Substitutions in a nanobody against a mouse SET domain

Target, the SET domain of mouse inactive histone-lysine N-methyltransferase 2E: PPVESHIQKNKKILKSAKDLPPDALIIEYRGKFMLREQFEANGYFFKRPYPFVLFYSKFHGLEMCVDARTFGNEARFIRRSCTPNAEVRHEIEEGTIHLYIYSIQSIPKGTEITIAFD

Starting binder, a nanobody (VHH): EVQLVESGGGLVQPGGSLRLSCAASGFEIELYFMSWVRQAPGKGLEWIGRISNDGSTKYNPSLKSLVTISRDNSKNTLYLQMNSLRAEDTATYYCARARGGLSGVTISGLGYWGQGTTVTVSS

Here is the predicted structure of the unmutated complex.
């Protein structure tokens, strides 16, 4: 697999398992999908920070989130950076949206994989 | 240089089985969605299915019971297993790599193609 989780300072993080070129498919971000409004309406926002929740707004102006706290995969350990080396992209498969992490630059083996804040 | 080379086509009797191979070079197949597509004589392109980097697959619903896509990352090779072949399965079969950032579930999202291998199903 192109990514593996690694323990650093008692936290899991994601590191590349091999040299990755730009635009490489790294991992799907799995979890429970809902609108951001639904997430905020349920009072979850007062339990900040939300380390296993991914917000996504690049699908036709919808503000979505993926809650990976109970249903999810290793992608949930991805951290945020002001200088990320990966990004989230979507794909529609049989009427269902899927979120995938892709590299946006070359990533040497063993490098932590990060995406932008928000 | 990205290359995809299909092999394993040929003449097969109805009801038979065949496994096609697609040897990739110039890139690692694990890092992209990979797809199979076919074109019967005089017909348009028909998407067969695709495999994701985690090995999960999606198939054209009309072909789902007849085909299985697999891969061997150590050989950088994609496979298409076909069973219970019929005359209408006669076609040229192509493997293709999705463009970066696109899944392999549409033909328009496929950016690199092999030359194809021909399967003829005839008694």
């Amino acid at each position: 697999p192109p990514v593996e989780s690694h323990i650093q300072k008692n936290k899991k993080i994601l590191k590349s398992a091999k040299d990755l070129p730009p635009d490489a498919l790294i991992i799907e971000y799995r979890g429970k999908f809902m609108l951001r409004e639904q997430f905020e309406a349920n009072g979850y926002f007062f339990k900040r920070p939300y380390p296993f929740v991914l917000f996504y707004s690049k699908f036709h102006g919808l503000e979505m989130c993926v809650d990976a706290r109970t249903f999810g995969n290793e992608a949930r350990f991805i951290r945020r950076s002001c200088t990320p080396n990966a990004e989230v992209r979507h794909e529609i498969e049989e009427g269902t949206i899927h979120l995938y992490i892709y590299s946006i630059q070359s990533i040497p083996k063993g490098t932590e994989i990060t995406i932008a804040f928000d | 240089e990205v290359q995809l080379v299909e092999s394993g086509g040929g003449l097969v009797q109805p009801g038979g089985s065949l496994r096609l191979s697609c040897a990739a070079s110039g890139f690692e197949i694990e890092l992209y969605f990979m797809s199979w597509v076919r074109q019967a004589p005089g017909k348009g392109l028909e998407w067969i299915g695709r495999i994701s980097n985690d090995g999960s697959t999606k198939y054209n619903p009309s072909l789902k019971s007849l085909v299985t896509i697999s891969r061997d990352n150590s050989k950088n090779t994609l496979y298409l297993q076909m069973n219970s072949l019929r005359a209408e399965d006669t076609a040229t079969y192509y493997c293709a790599r999705a463009r970066g950032g696109l899944s392999g579930v549409t033909i328009s999202g496929l950016g690199y193609w092999g030359q194809g291998t021909t399967v003829t199903v005839s008694s």

The site combines strands and loops, with charged residues around a hydrophobic patch. The binder's CDR1 covers target P2, L20, P21, A24, L25 and Y100 and pairs with target K18. CDR2 meets the backbone of target L25 and I26 and the charges of target R30 and E93, while CDR3 rests on target E91. Numbering is sequential along each chain rather than by an antibody scheme. All structures and binding effects here are computed; none is measured.

1. Is F33Y in the binder's CDR1 likely to strengthen binding? Prediction: No, it probably weakens it greatly. Binder F33 lies against target L25 and Y100, whereas the tyrosine candidate cannot be placed reliably. The added hydroxyl may have no room in this hydrophobic contact.

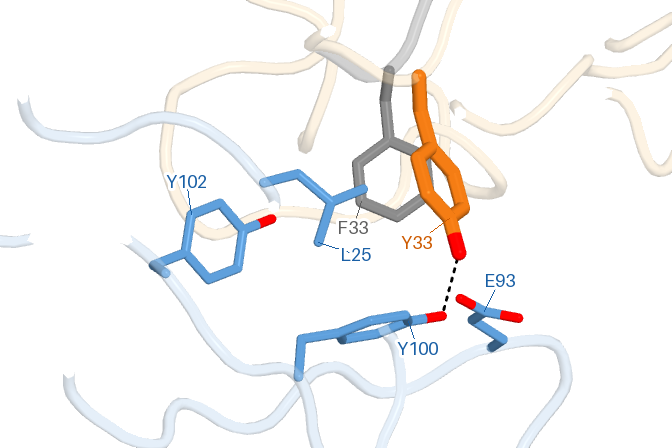
F33Y near target L25, E93, Y100 and Y102, with the old side chain gray, the new one orange and target residues blue. Throughout, dashed lines are the polar contacts of just the one model drawn; the description keeps to bonds found in a majority of the models.

2. I need a binder at least as good as the running best. Is S56T in CDR2 expected to clear that bar? Prediction: Yes, and to surpass it. Serine has no steady contact; threonine grazes target R30, and binder K58 gains a salt bridge with target E93. The branched side chain may steady the loop. S56T is carried forward.

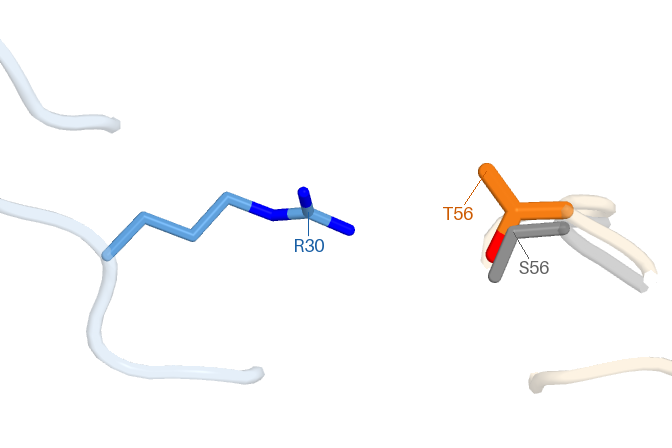
S56T beside target R30.

3. Does N53D in CDR2 weaken predicted binding? Prediction: Yes, severely. Binder N53 hydrogen-bonds to the backbone of target L25 and I26; with aspartate, no dependable complex emerges. Aspartate lacks the amide's donor group, which those backbone contacts probably need.

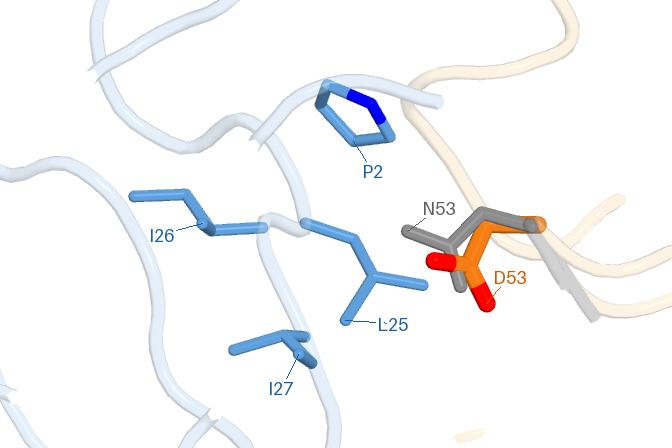
N53D with target P2, L25, I26 and I27.

4. Is S103A in CDR3 likely to strengthen binding? Prediction: No, it is probably neutral. Alanine keeps serine's contact with target E91 but loses its packing and hydrogen bond with target E93. Binder K58 also loses its salt bridge, while binder G101 gains a backbone hydrogen bond with target D23, perhaps compensating. Serine stays.

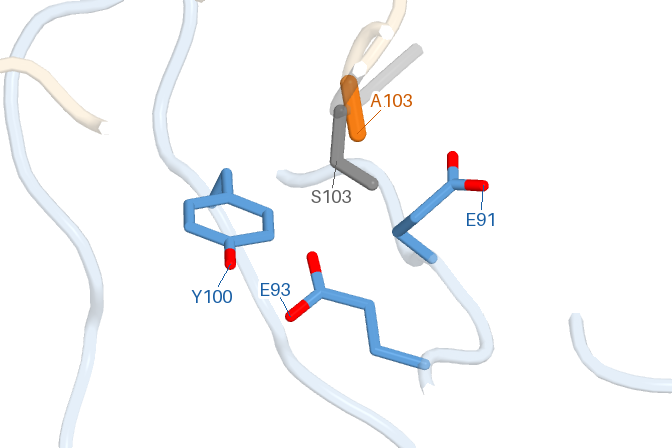
S103A with target E91, E93 and Y100.

5. Is binder E28D, in CDR1, expected to match the running best? Prediction: Yes, and to beat it. Both acids form a salt bridge with target K18, and binder K58 loses its bridge to target E93. These contacts do not explain the gain, though a shorter side chain may cost less to immobilize. E28D is carried forward.

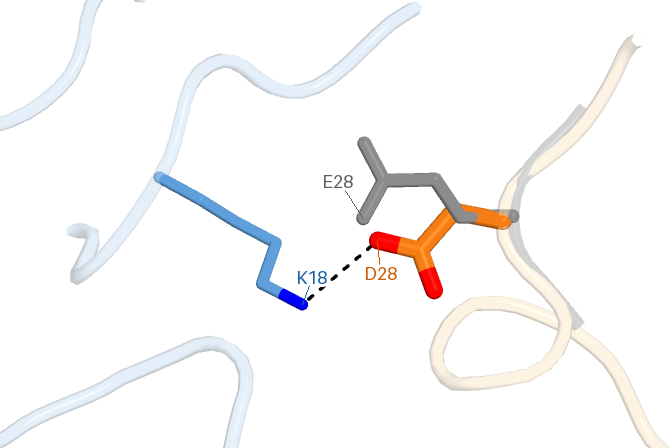
Binder E28D beside target K18.

6. Does D28N make the nanobody a weaker predicted binder? Prediction: Yes, much weaker. The salt bridge with target K18 fades to a marginal contact, and binder S103 loses its hydrogen bond to target E93. Since asparagine is about aspartate's size, the missing charge is the likely cause.

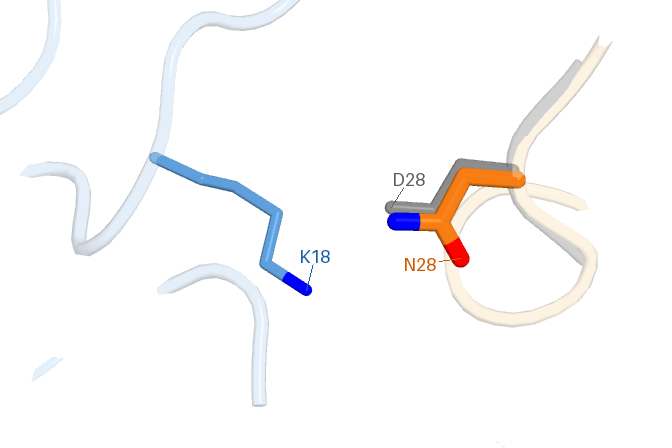
D28N beside target K18.

7. Is T56L in CDR2 likely to strengthen binding? Prediction: No, it probably weakens it. Threonine skims target R30, whereas leucine settles against target E93 and H98. Binder G101 gains its bond with target D23, but binder S103 loses its bond to target E93. The larger hydrophobic group may shift the binder unfavorably on this polar surface.

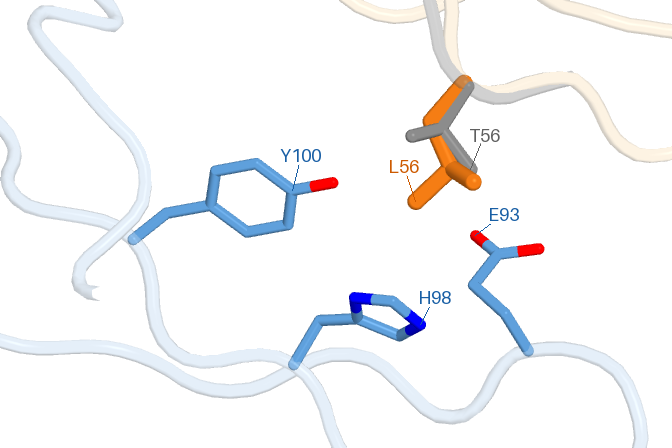
T56L with target E93, H98 and Y100, the old binder laid onto the new pose.

8. Is K58Y in CDR2 expected to be at least as good as the running best? Prediction: Yes, and better. Lysine contacts target E93 without a salt bridge here; tyrosine spans target E93 and E94. Binder G101 gains the backbone bond with target D23, although binder S103 loses its hydrogen bond and V105 its packing with target E93. The ring's broader surface plausibly helps. K58Y is carried forward.

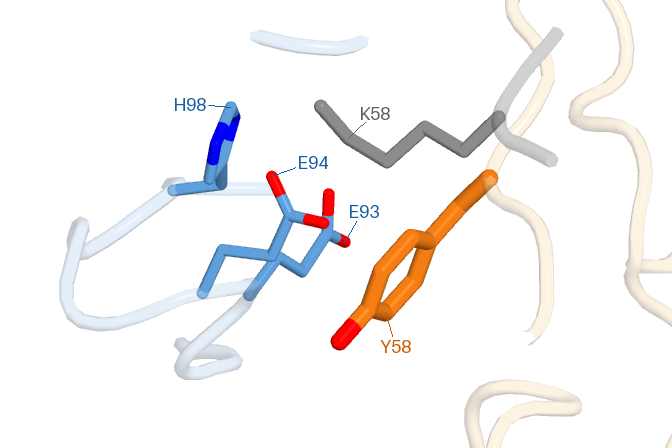
K58Y with target E93, E94 and H98.

9. Does R50N in CDR2 weaken modelled binding? Prediction: Yes, greatly. Binder R50 forms a salt bridge with target E93, and the asparagine candidate has no trustworthy placement. A short, neutral side chain presumably cannot replace that pairing.

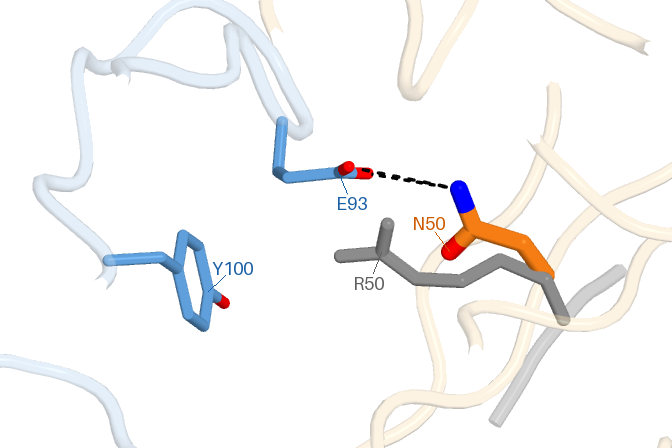
R50N with target E93 and Y100.

10. Is F33Y likely to strengthen binding now that the running best carries S56T+E28D+K58Y? Prediction: No, it probably weakens it greatly again. Phenylalanine's fit against target L25 and Y100 gives way to an uncertain complex, suggesting a local problem that the other substitutions cannot offset.

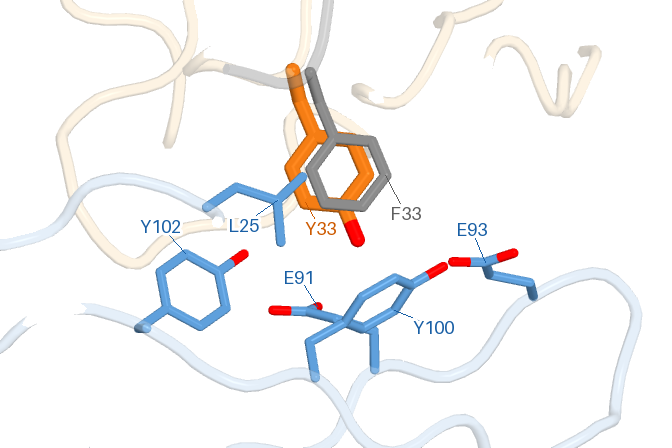
F33Y with target L25, E91, E93, Y100 and Y102.

11. Is G101I in CDR3 expected to clear the bar set by the running best? Prediction: No, it falls far short. Glycine bonds backbone to backbone with target D23, while the isoleucine candidate finds no convincing orientation. A bulky side chain probably blocks that close approach or disfavors the loop's shape.

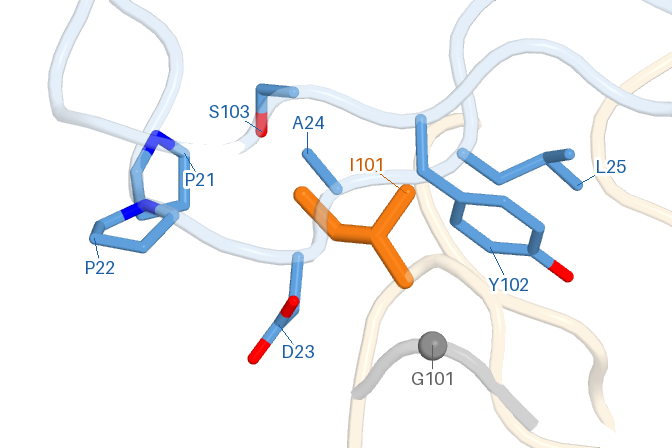
G101I laid onto the earlier design's pose, with target P21, P22, D23, A24, L25, Y102 and S103.

12. Does N53W in CDR2 weaken predicted binding? Prediction: Yes, sharply. Tryptophan lies across target L25, I27 and E28 but lacks asparagine's backbone hydrogen bonds. Binder T56 loses the hydrogen bond it now makes to target R30, and binder Y58 leaves target E93. The large ring seems to displace CDR2.

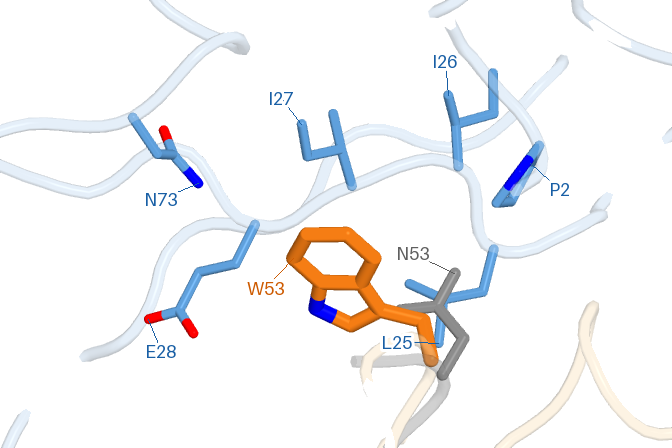
N53W with target P2, L25, I26, I27, E28 and N73.

13. Is binder L102Y, in CDR3, likely to strengthen binding? Prediction: No, it is probably neutral. Old and new side chains both just brush target Y102, so the ring apparently finds nothing more to hold. Leucine stays.

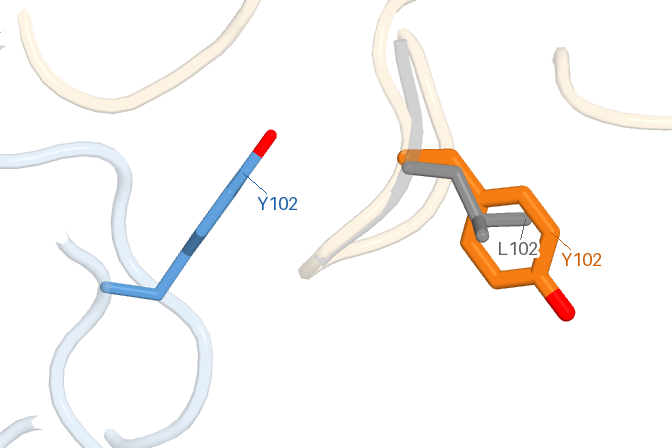
Binder L102Y beside target Y102.

14. Is N53F in CDR2 expected to equal the running best? Prediction: No, it is far worse. Like tryptophan, phenylalanine covers target L25, I27 and E28, forfeiting the backbone hydrogen bonds and binder T56's bond to target R30. All three replacements of binder N53 suggest that its small, neutral amide is what suits this stretch of backbone.

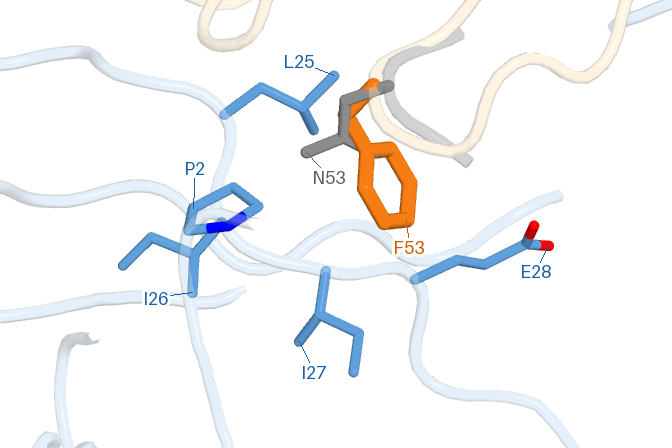
N53F with target P2, L25, I26, I27 and E28.

15. Does G100S in CDR3 weaken computed binding? Prediction: Yes, it does. Serine presses against target D23, which glycine hardly reaches, but binder G101 loses its backbone bond with that residue. The new contact appears to be a poor exchange.

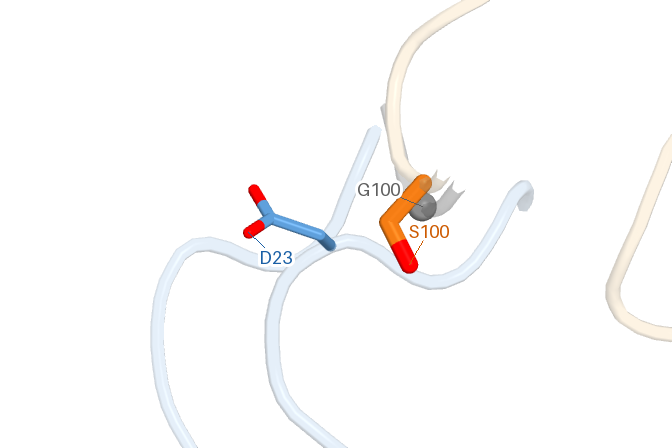
G100S beside target D23.

16. Is E30V in CDR1 likely to strengthen binding? Prediction: No, it probably changes little. Valine gives up the salt bridge with target K18 and contact with target P1, yet rests against target P2 and K18. Binder L31 also gains contact with target K18, so packing may make up the loss. Glutamate stays.

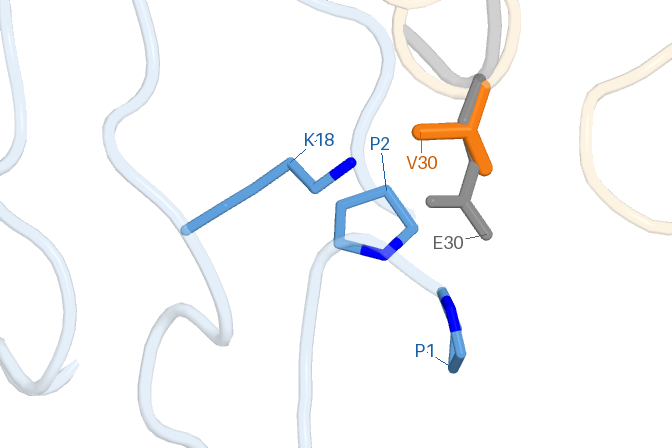
E30V with target P1, P2 and K18.

17. Is binder L102W, in CDR3, expected to be at least as good as the running best? Prediction: Yes, it roughly matches it. Tryptophan, like leucine, makes only glancing contact with target Y102, which suggests a peripheral position. The running best is unchanged.

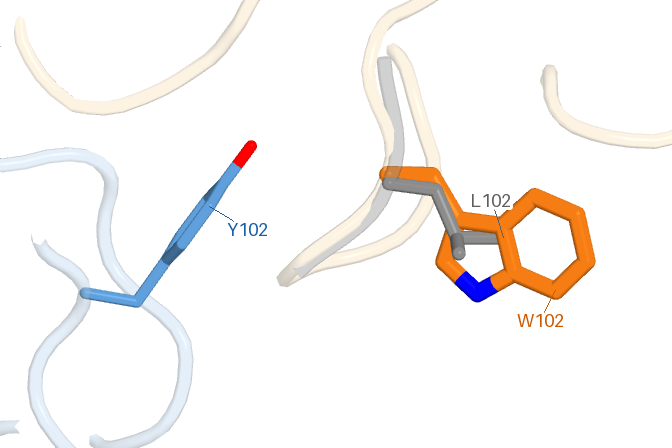
Binder L102W beside target Y102.

18. Does R50I in CDR2 make the nanobody a weaker predicted binder? Prediction: Yes, far weaker. Isoleucine cannot form arginine's salt bridge with target E93, and the candidate's placement is unresolved. Together with R50N, this points to a need for arginine's charge, reach or both.

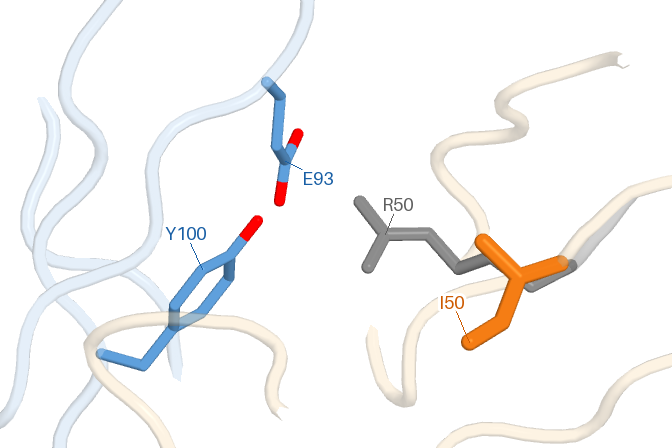
R50I laid onto the earlier design's pose, with target E93 and Y100.

The best design overall carries E28D+S56T+K58Y. It is predicted to be far better than the start, with a confidently modelled interface.

Final sequence: EVQLVESGGGLVQPGGSLRLSCAASGFDIELYFMSWVRQAPGKGLEWIGRISNDGTTYYNPSLKSLVTISRDNSKNTLYLQMNSLRAEDTATYYCARARGGLSGVTISGLGYWGQGTTVTVSS

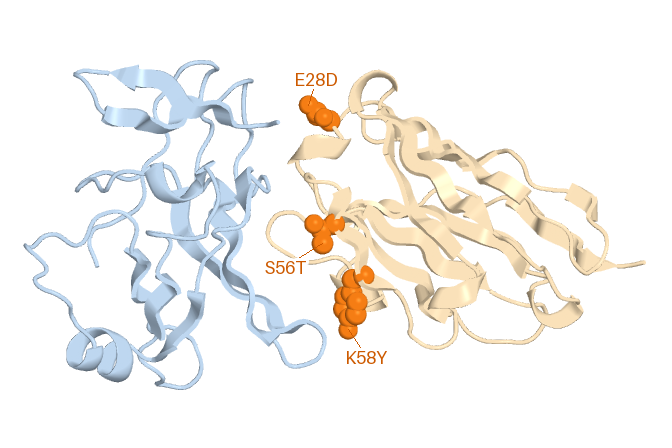
The final complex, with the target pale blue, the binder pale orange and the side chains of E28D+S56T+K58Y as orange spheres.

Against this target, the predictions favor a hydrophobic center bordered by hydrogen bonds and charge pairs. Binder L31 and F33 cover the patch around target A24 and L25, while binder N53 offers a small amide to the target's backbone. Binder position 28 favors an acid facing target K18, preferably aspartate, and position 50 favors arginine facing target E93. Threonine suits binder position 56 near target R30, and tyrosine suits position 58 over target E93 and E94. Glycines at binder positions 100 and 101 appear to let CDR3 bond with the backbone of target D23. Binder D54 pairs with target R30 despite lying near the like charge of target E28, but neither it nor binder L31 is tested by substitution.

The predictions tolerate valine at binder position 30, tyrosine or tryptophan at 102 and alanine at 103, without gain. They disfavor a hydroxyl on the ring at binder position 33, loss of charge at 28 or 50, an acid or aromatic ring at 53, leucine at 56, and added side chains at 100 or 101.